The target is a bacterial acetyltransferase. Its binding site is built mainly from loops and strands, and combines hydrophobic side chains with acidic and basic patches.

Target sequence: MRKIRSSVGKHLFDSCGDNINIEKNANFGNGMGIVIGNNSGLGINCKVRGPLTIGDDVMMGPDVMIFLSNHQTSRTDIPMRGQGSTSRKRVIIEDDVWIGARVIILPGVKIGKGSIIGAGAVVTKDVPQYSVVAGNPAKIIKSRL

Starting design, a minibinder of 63 residues: MSLLEQLDASERAFFAVRDYRRSGDESFRREGIAIVEEALEEAPEDARDYRASLRELLRRAKS

In silico complex, binder last:
Amino acid sequence: MRKIRSSVGKHLFDSCGDNINIEKNANFGNGMGIVIGNNSGLGINCKVRGPLTIGDDVMMGPDVMIFLSNHQTSRTDIPMRGQGSTSRKRVIIEDDVWIGARVIILPGVKIGKGSIIGAGAVVTKDVPQYSVVAGNPAKIIKSRL
Amino acid sequence: MSLLEQLDASERAFFAVRDYRRSGDESFRREGIAIVEEALEEAPEDARDYRASLRELLRRAKS
Repeated sequence: MRKIRSSVGKHLFDSCGDNINIEKNANFGNGMGIVIGNNSGLGINCKVRGPLTIGDDVMMGPDVMIFLSNHQTSRTDIPMRGQGSTSRKRVIIEDDVWIGARVIILPGVKIGKGSIIGAGAVVTKDVPQYSVVAGNPAKIIKSRL
Repeated sequence: MSLLEQLDASERAFFAVRDYRRSGDESFRREGIAIVEEALEEAPEDARDYRASLRELLRRAKS
């Protein structure tokens, strides 16, 4: 099942590298706008949509959620001026990132290379490279440098 | 087990598993498994998300 799902994903994503894993029940819609690098994947039961860039050697725990626009995260979208009120904001996950179980990532967040996202974190702002973050909202706990 | 200890274990486990996947070197696989198994023994029973993260890393190391 996992090998079959990964093969199907390669035909749907905008781009993907080698040795990717699309885990059981991963929900990525039609795959448009998704770029995944080498040795990376989408976690068990994840819910993600493009525009999303995942670099190399990225792993995620189960039940990760990545939002693509403010429409999904907020009822406060302004209806009377709703045409184009929110554009999809690309989430970028750079190389060598671990995303723990049940992490939520808000639209437009960039997670820097080599960072660790603690389980259950809600990532609302960019994470600098080589950082360890945790909590809701996620805060920097330490630098790996 | 403190939050810092949990995050340190997660970091060590992830990079061991990543290094195993890059190289196929069984020493990294054994290291990753050892880190995760020890961390699961020490993890608070109510740290559900942390434990789920560790179980996924273990699954990846054993697969």

The binder meets the site with its first and third helices. All structures and effects on binding described here come from computation, not experiment. Each mutant is made from, and compared with, the best design so far, called the incumbent. Replacements are always in the binder, and target residues are identified as such.

F14L with R21Y is likely to be highly detrimental to binding, relative to the starting design. In helix 1, F14 lies against target M59, D96, V97 and W98, and R21 also touches that methionine. The mutant cannot be placed reliably on the target. Leucine may fill the space of the phenyl ring poorly, but its effect cannot be separated from that of R21Y.

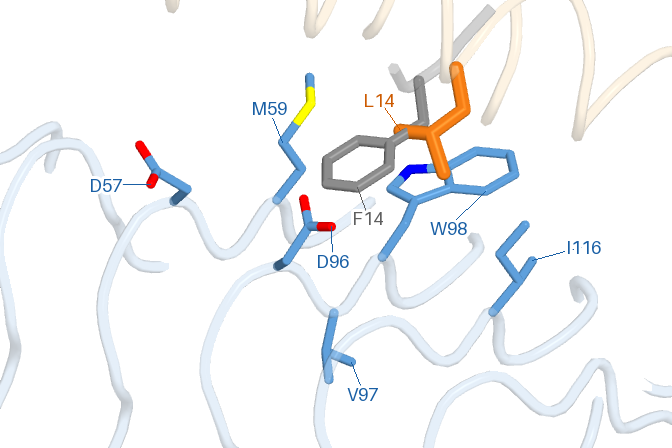
F14L near target M59, D96, V97 and W98, with the old side chain gray, the new one orange and target residues blue. In every panel, a dashed line is a polar contact in that particular model; the discussion ignores those that don't recur across predictions.

E11D with R48K is expected to weaken the complex greatly. E11, in helix 1, rests on target I116 and forms salt bridges with target K142 and R144, whereas R48, in helix 3, only grazes target R102. No dependable binding mode emerges. Both charges are conserved, so the shorter reach of aspartate is a plausible cause.

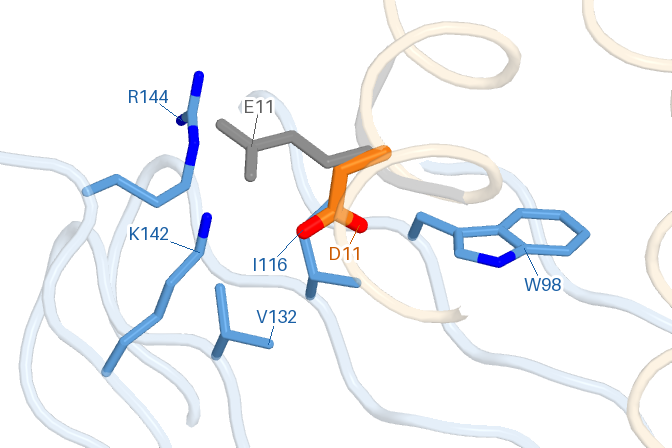
E11D overlaid on the incumbent's pose, near target I116, K142 and R144.

For S53L, the prediction is a large setback. S53, in helix 3, makes a hydrogen bond to the backbone of target A101, and with leucine there the binder's position becomes uncertain. Leucine has no hydroxyl to offer and is probably too bulky so close to the target's main chain.

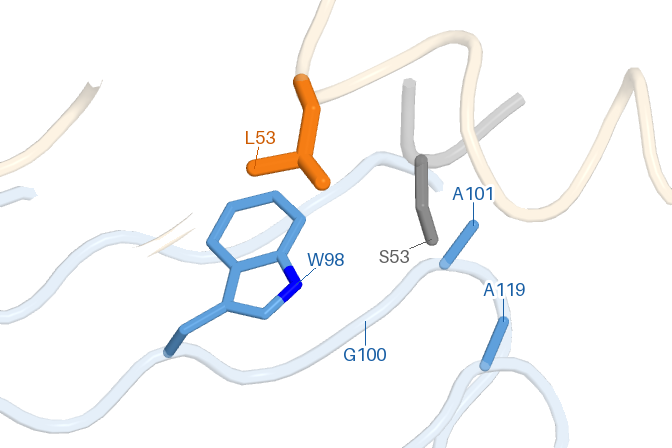
S53L overlaid on the incumbent's pose, near target W98, G100 and A101.

With L4F and E11Q present, the binder's hold is predicted to loosen sharply. L4, early in helix 1, makes only marginal contact with target I141, while E11 pairs with target K142 and R144. The mutant yields no trustworthy complex. Glutamine keeps the length of glutamate but loses its charge, which suggests that the salt bridges matter, although L4F may contribute.

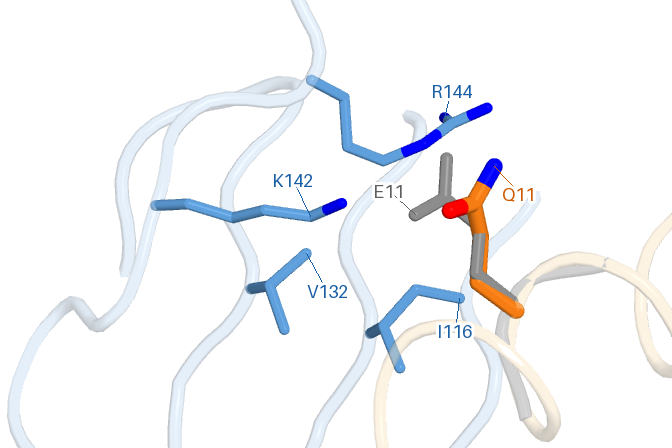
E11Q overlaid on the incumbent's pose, near target K142 and R144.

R18Y with R22K is likely to be very damaging to binding. Both arginines project from helix 1 toward an acidic patch, R18 pairing with target D96 and R22 with target D57 and D96. The new contacts cannot be assigned with confidence. Tyrosine removes a positive charge, and lysine may span neighbouring carboxylates less well than a guanidinium group does.

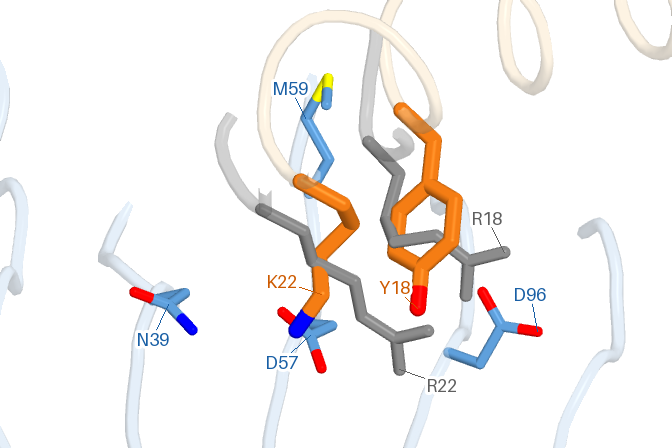
R18Y and R22K near target D57 and D96.

L3A with F14W is expected to weaken the complex substantially. Near the start of helix 1, alanine gives up the contact of L3 with target A134. W14 retains target M59 and W98 but exchanges target D96 and V97 for I116. Other contacts shift too: S10 and S53 meet target W98, while V17 leaves target M59 and R18 loses its packing against target D57. The larger ring may reseat the binder, though neither replacement is tested alone.

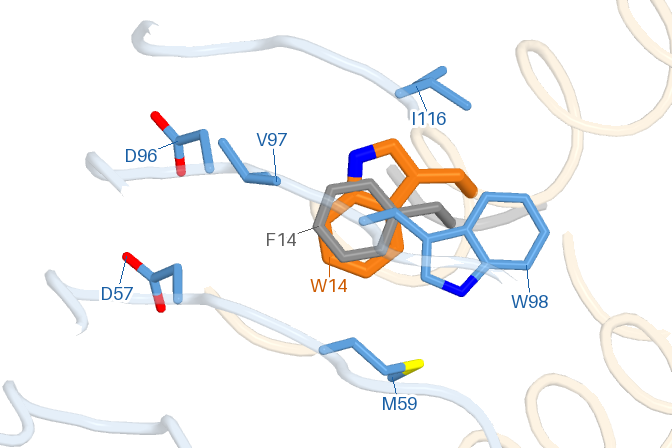
F14W near target M59, W98 and I116.

For L4E, the prediction is an improvement. Where leucine hardly reaches target I141, glutamate lies against it, and farther along helix 1 R21 gains a hydrogen bond to the backbone of target N19. Glutamate may suit this edge position because its methylene groups can pack while its carboxylate stays in water. This mutant becomes the incumbent.

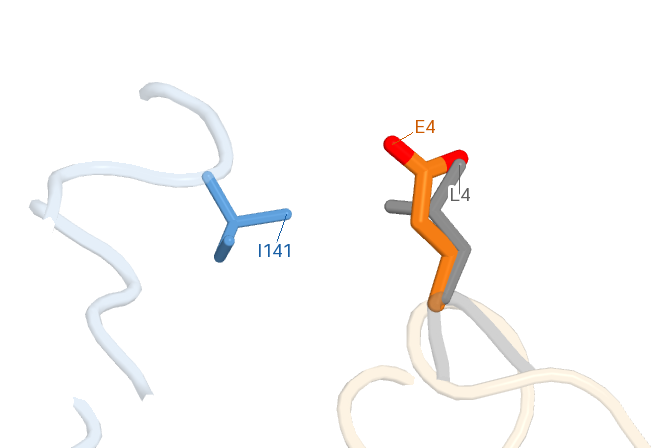
L4E beside target I141.

Once L57A is present, the modelled hold on the target loosens markedly. In helix 3, alanine still touches target W98, as leucine does, but E4 parts from target I141, R21 from target N19 and E56 from target G61. These scattered losses suggest that the bulk of leucine helps to seat both helices.

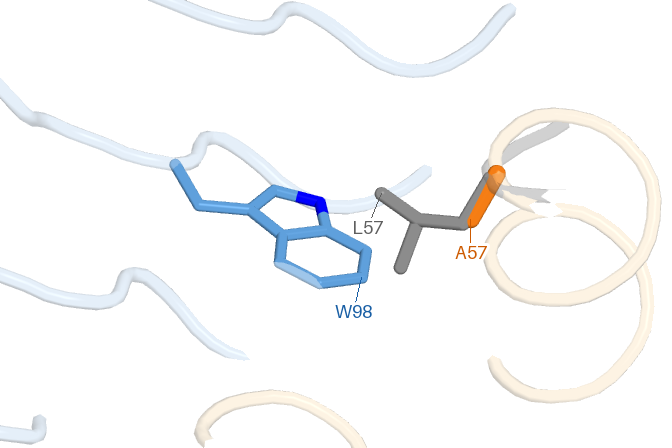
L57A beside target W98.

Relative to the incumbent, E4Q with R21P is likely to be highly detrimental to binding. E4 contacts target I141, while R21 bonds to the backbone of target N19 and N39 and leans on target M59. The mutant has no reliable placement. Proline lacks an amide hydrogen and may distort helix 1, although the lost charge at position 4 could also matter.

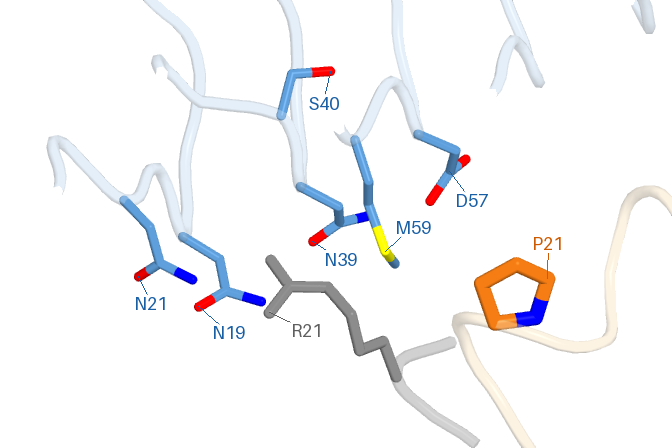
R21P overlaid on the incumbent's pose, near target N19, N39 and M59.

S10E with V17I is expected to strengthen the complex. In helix 1, S10 merely brushes target W98, whereas glutamate lies against it and forms a hydrogen bond. Isoleucine keeps the contact of valine with target M59 and offers more nonpolar surface. Either could explain the gain, which comes even though R21 loses its bond to target N19. Both replacements join L4E in the incumbent.

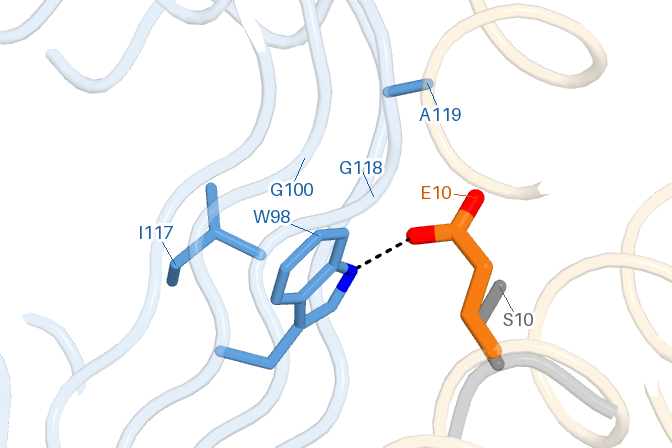
S10E near target W98, G118 and A119.

For R59W, the prediction is a setback. R59, late in helix 3, forms a salt bridge with target E23 but sits near the like charge of target R2. Tryptophan rests against that arginine and forfeits the bridge. Meanwhile, E56 gains target W98 and R60 loses target M59. The ion pair seems to be worth more than the new packing and the relief from repulsion.

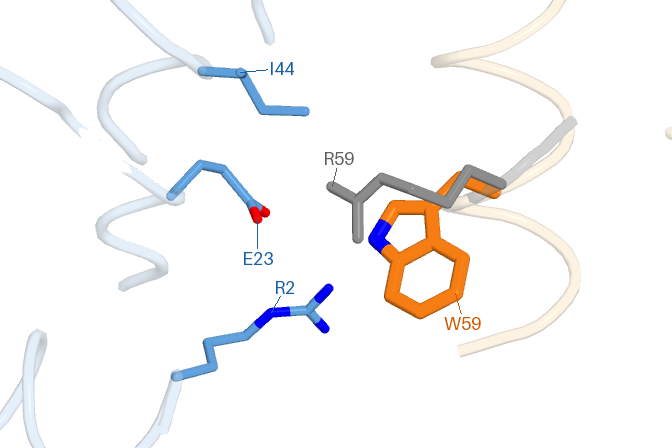
R59W near target R2 and E23.

With L3F and E56M in place, the binder's hold is predicted to loosen. Phenylalanine keeps the contact of L3 with target A134. In helix 3, E56 lies on target G61 and P62, close to the like charge of target E23. Methionine removes that repulsion and additionally reaches target I44 and W98, although D49 loses target G120. These mostly favorable changes do not explain the result.

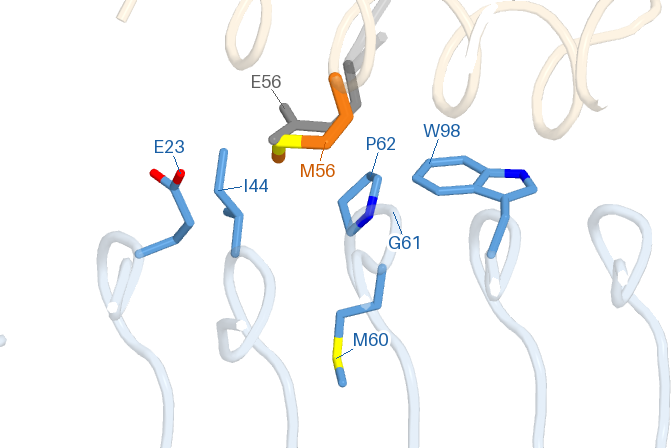
E56M near target E23, I44, G61, P62 and W98.

E10T is likely to be neutral for binding, and the incumbent stays. Threonine touches target W98 without making the hydrogen bond of glutamate, and E56 also comes into contact with that tryptophan. The bond therefore appears dispensable, so the earlier gain may owe more to packing at position 10 or to V17I.

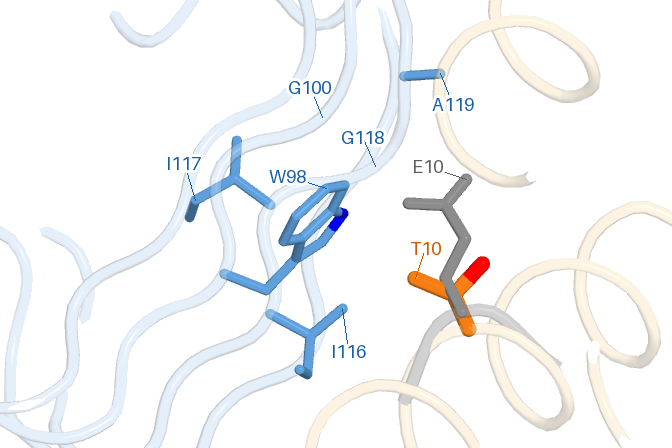
E10T near target W98 and G118.

L7A is expected to leave the strength of the complex about unchanged, and is not retained. L7, in helix 1, covers target V132, A134 and I141, whereas alanine only skims target I116, G118 and V132. New contacts of E10 with target G118, and of F15 with target G114 and I116, may compensate.

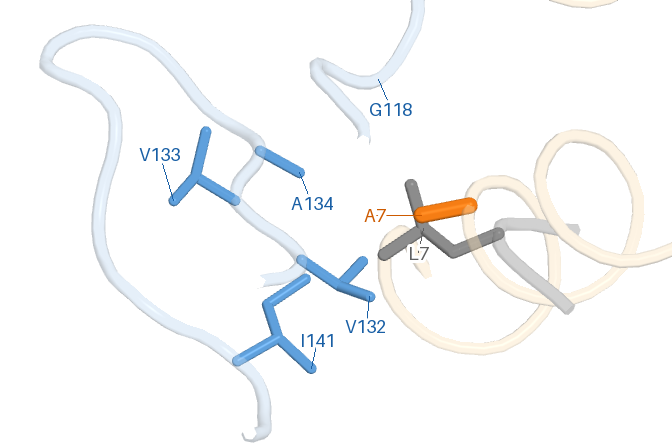
L7A near target V132, A134 and I141.

For L7E, the prediction is a large setback. Glutamate replaces the leucine facing target V132, A134 and I141, and no credible bound arrangement results. Since alanine is tolerated, the likelier cause is the cost of burying a charge against this nonpolar patch, rather than the loss of leucine.

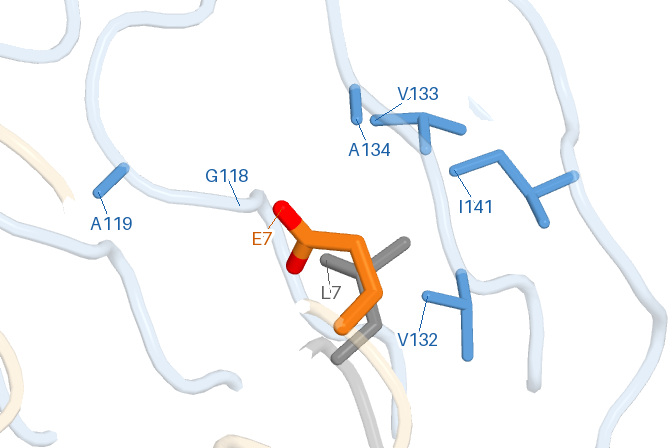
L7E near target V132, A134 and I141.

When F14W and S53I are present, the computed hold loosens severely. In the incumbent, F14 fits against target M59 and W98, and S53 bonds to the backbone of target A101. The mutant's contacts remain uncertain. Either replacement could crowd the interface, in keeping with the earlier mutants that enlarge these side chains.

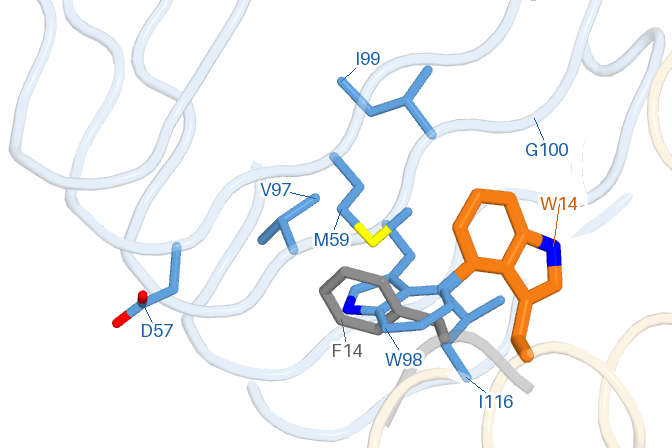
F14W near target M59, V97, W98 and I116.

R60F is likely to be neutral for binding, and is not carried forward. Near the end of helix 3, arginine and phenylalanine both rest on target M59, and in the mutant E56 also reaches target I44. This suggests that position 60 supplies packing for which a charge is unnecessary.

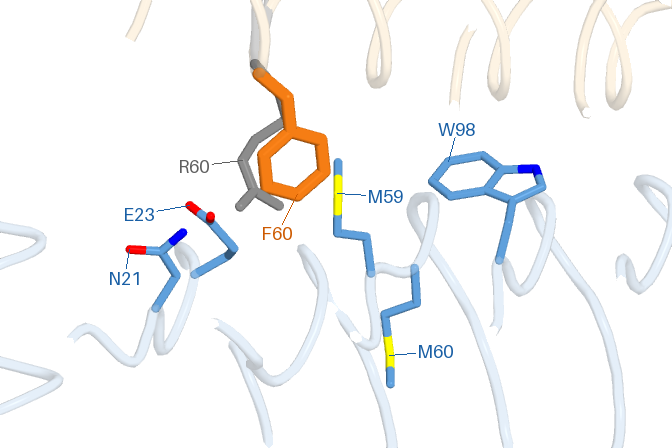
R60F near target N21, E23 and M59.

The best design overall carries L4E, S10E and V17I. It is predicted to bind far better than the starting design, and its interface is modelled with confidence.

Final sequence: MSLEEQLDAEERAFFAIRDYRRSGDESFRREGIAIVEEALEEAPEDARDYRASLRELLRRAKS

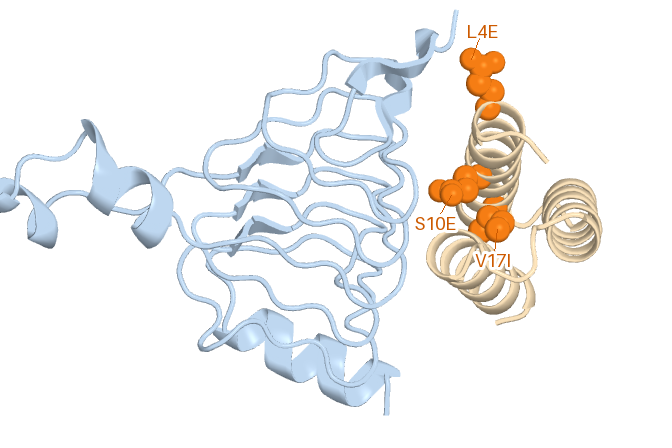
The final complex, with the target pale blue, the binder pale orange and the side chains of L4E, S10E and V17I as orange spheres.

The predictions favor a binder that covers target M59 and W98 with well-fitted hydrophobic side chains: phenylalanine at 14, leucine at 57 and isoleucine at 17, the last accompanied by glutamate or threonine at 10. Around this core they favor complementary charges, with E11 facing target K142 and R144, R18 and R22 facing the target's D57 and D96 patch, and R59 facing target E23. They also prefer serine at 53, against the target backbone, and glutamate at 4. The preferences at 11, 14, 17, 18 and 22 rest on paired replacements and are less certain, while the salt bridges of D8 to target K142 and D49 to target R102 remain untested.

Alanine at 7 and phenylalanine at 60 appear to be tolerated. The predictions argue against a negative charge at 7, a bulky residue at 53, truncation at 57 and tryptophan at 59, and more tentatively against resizing F14, shortening or neutralizing E11, and placing proline within helix 1.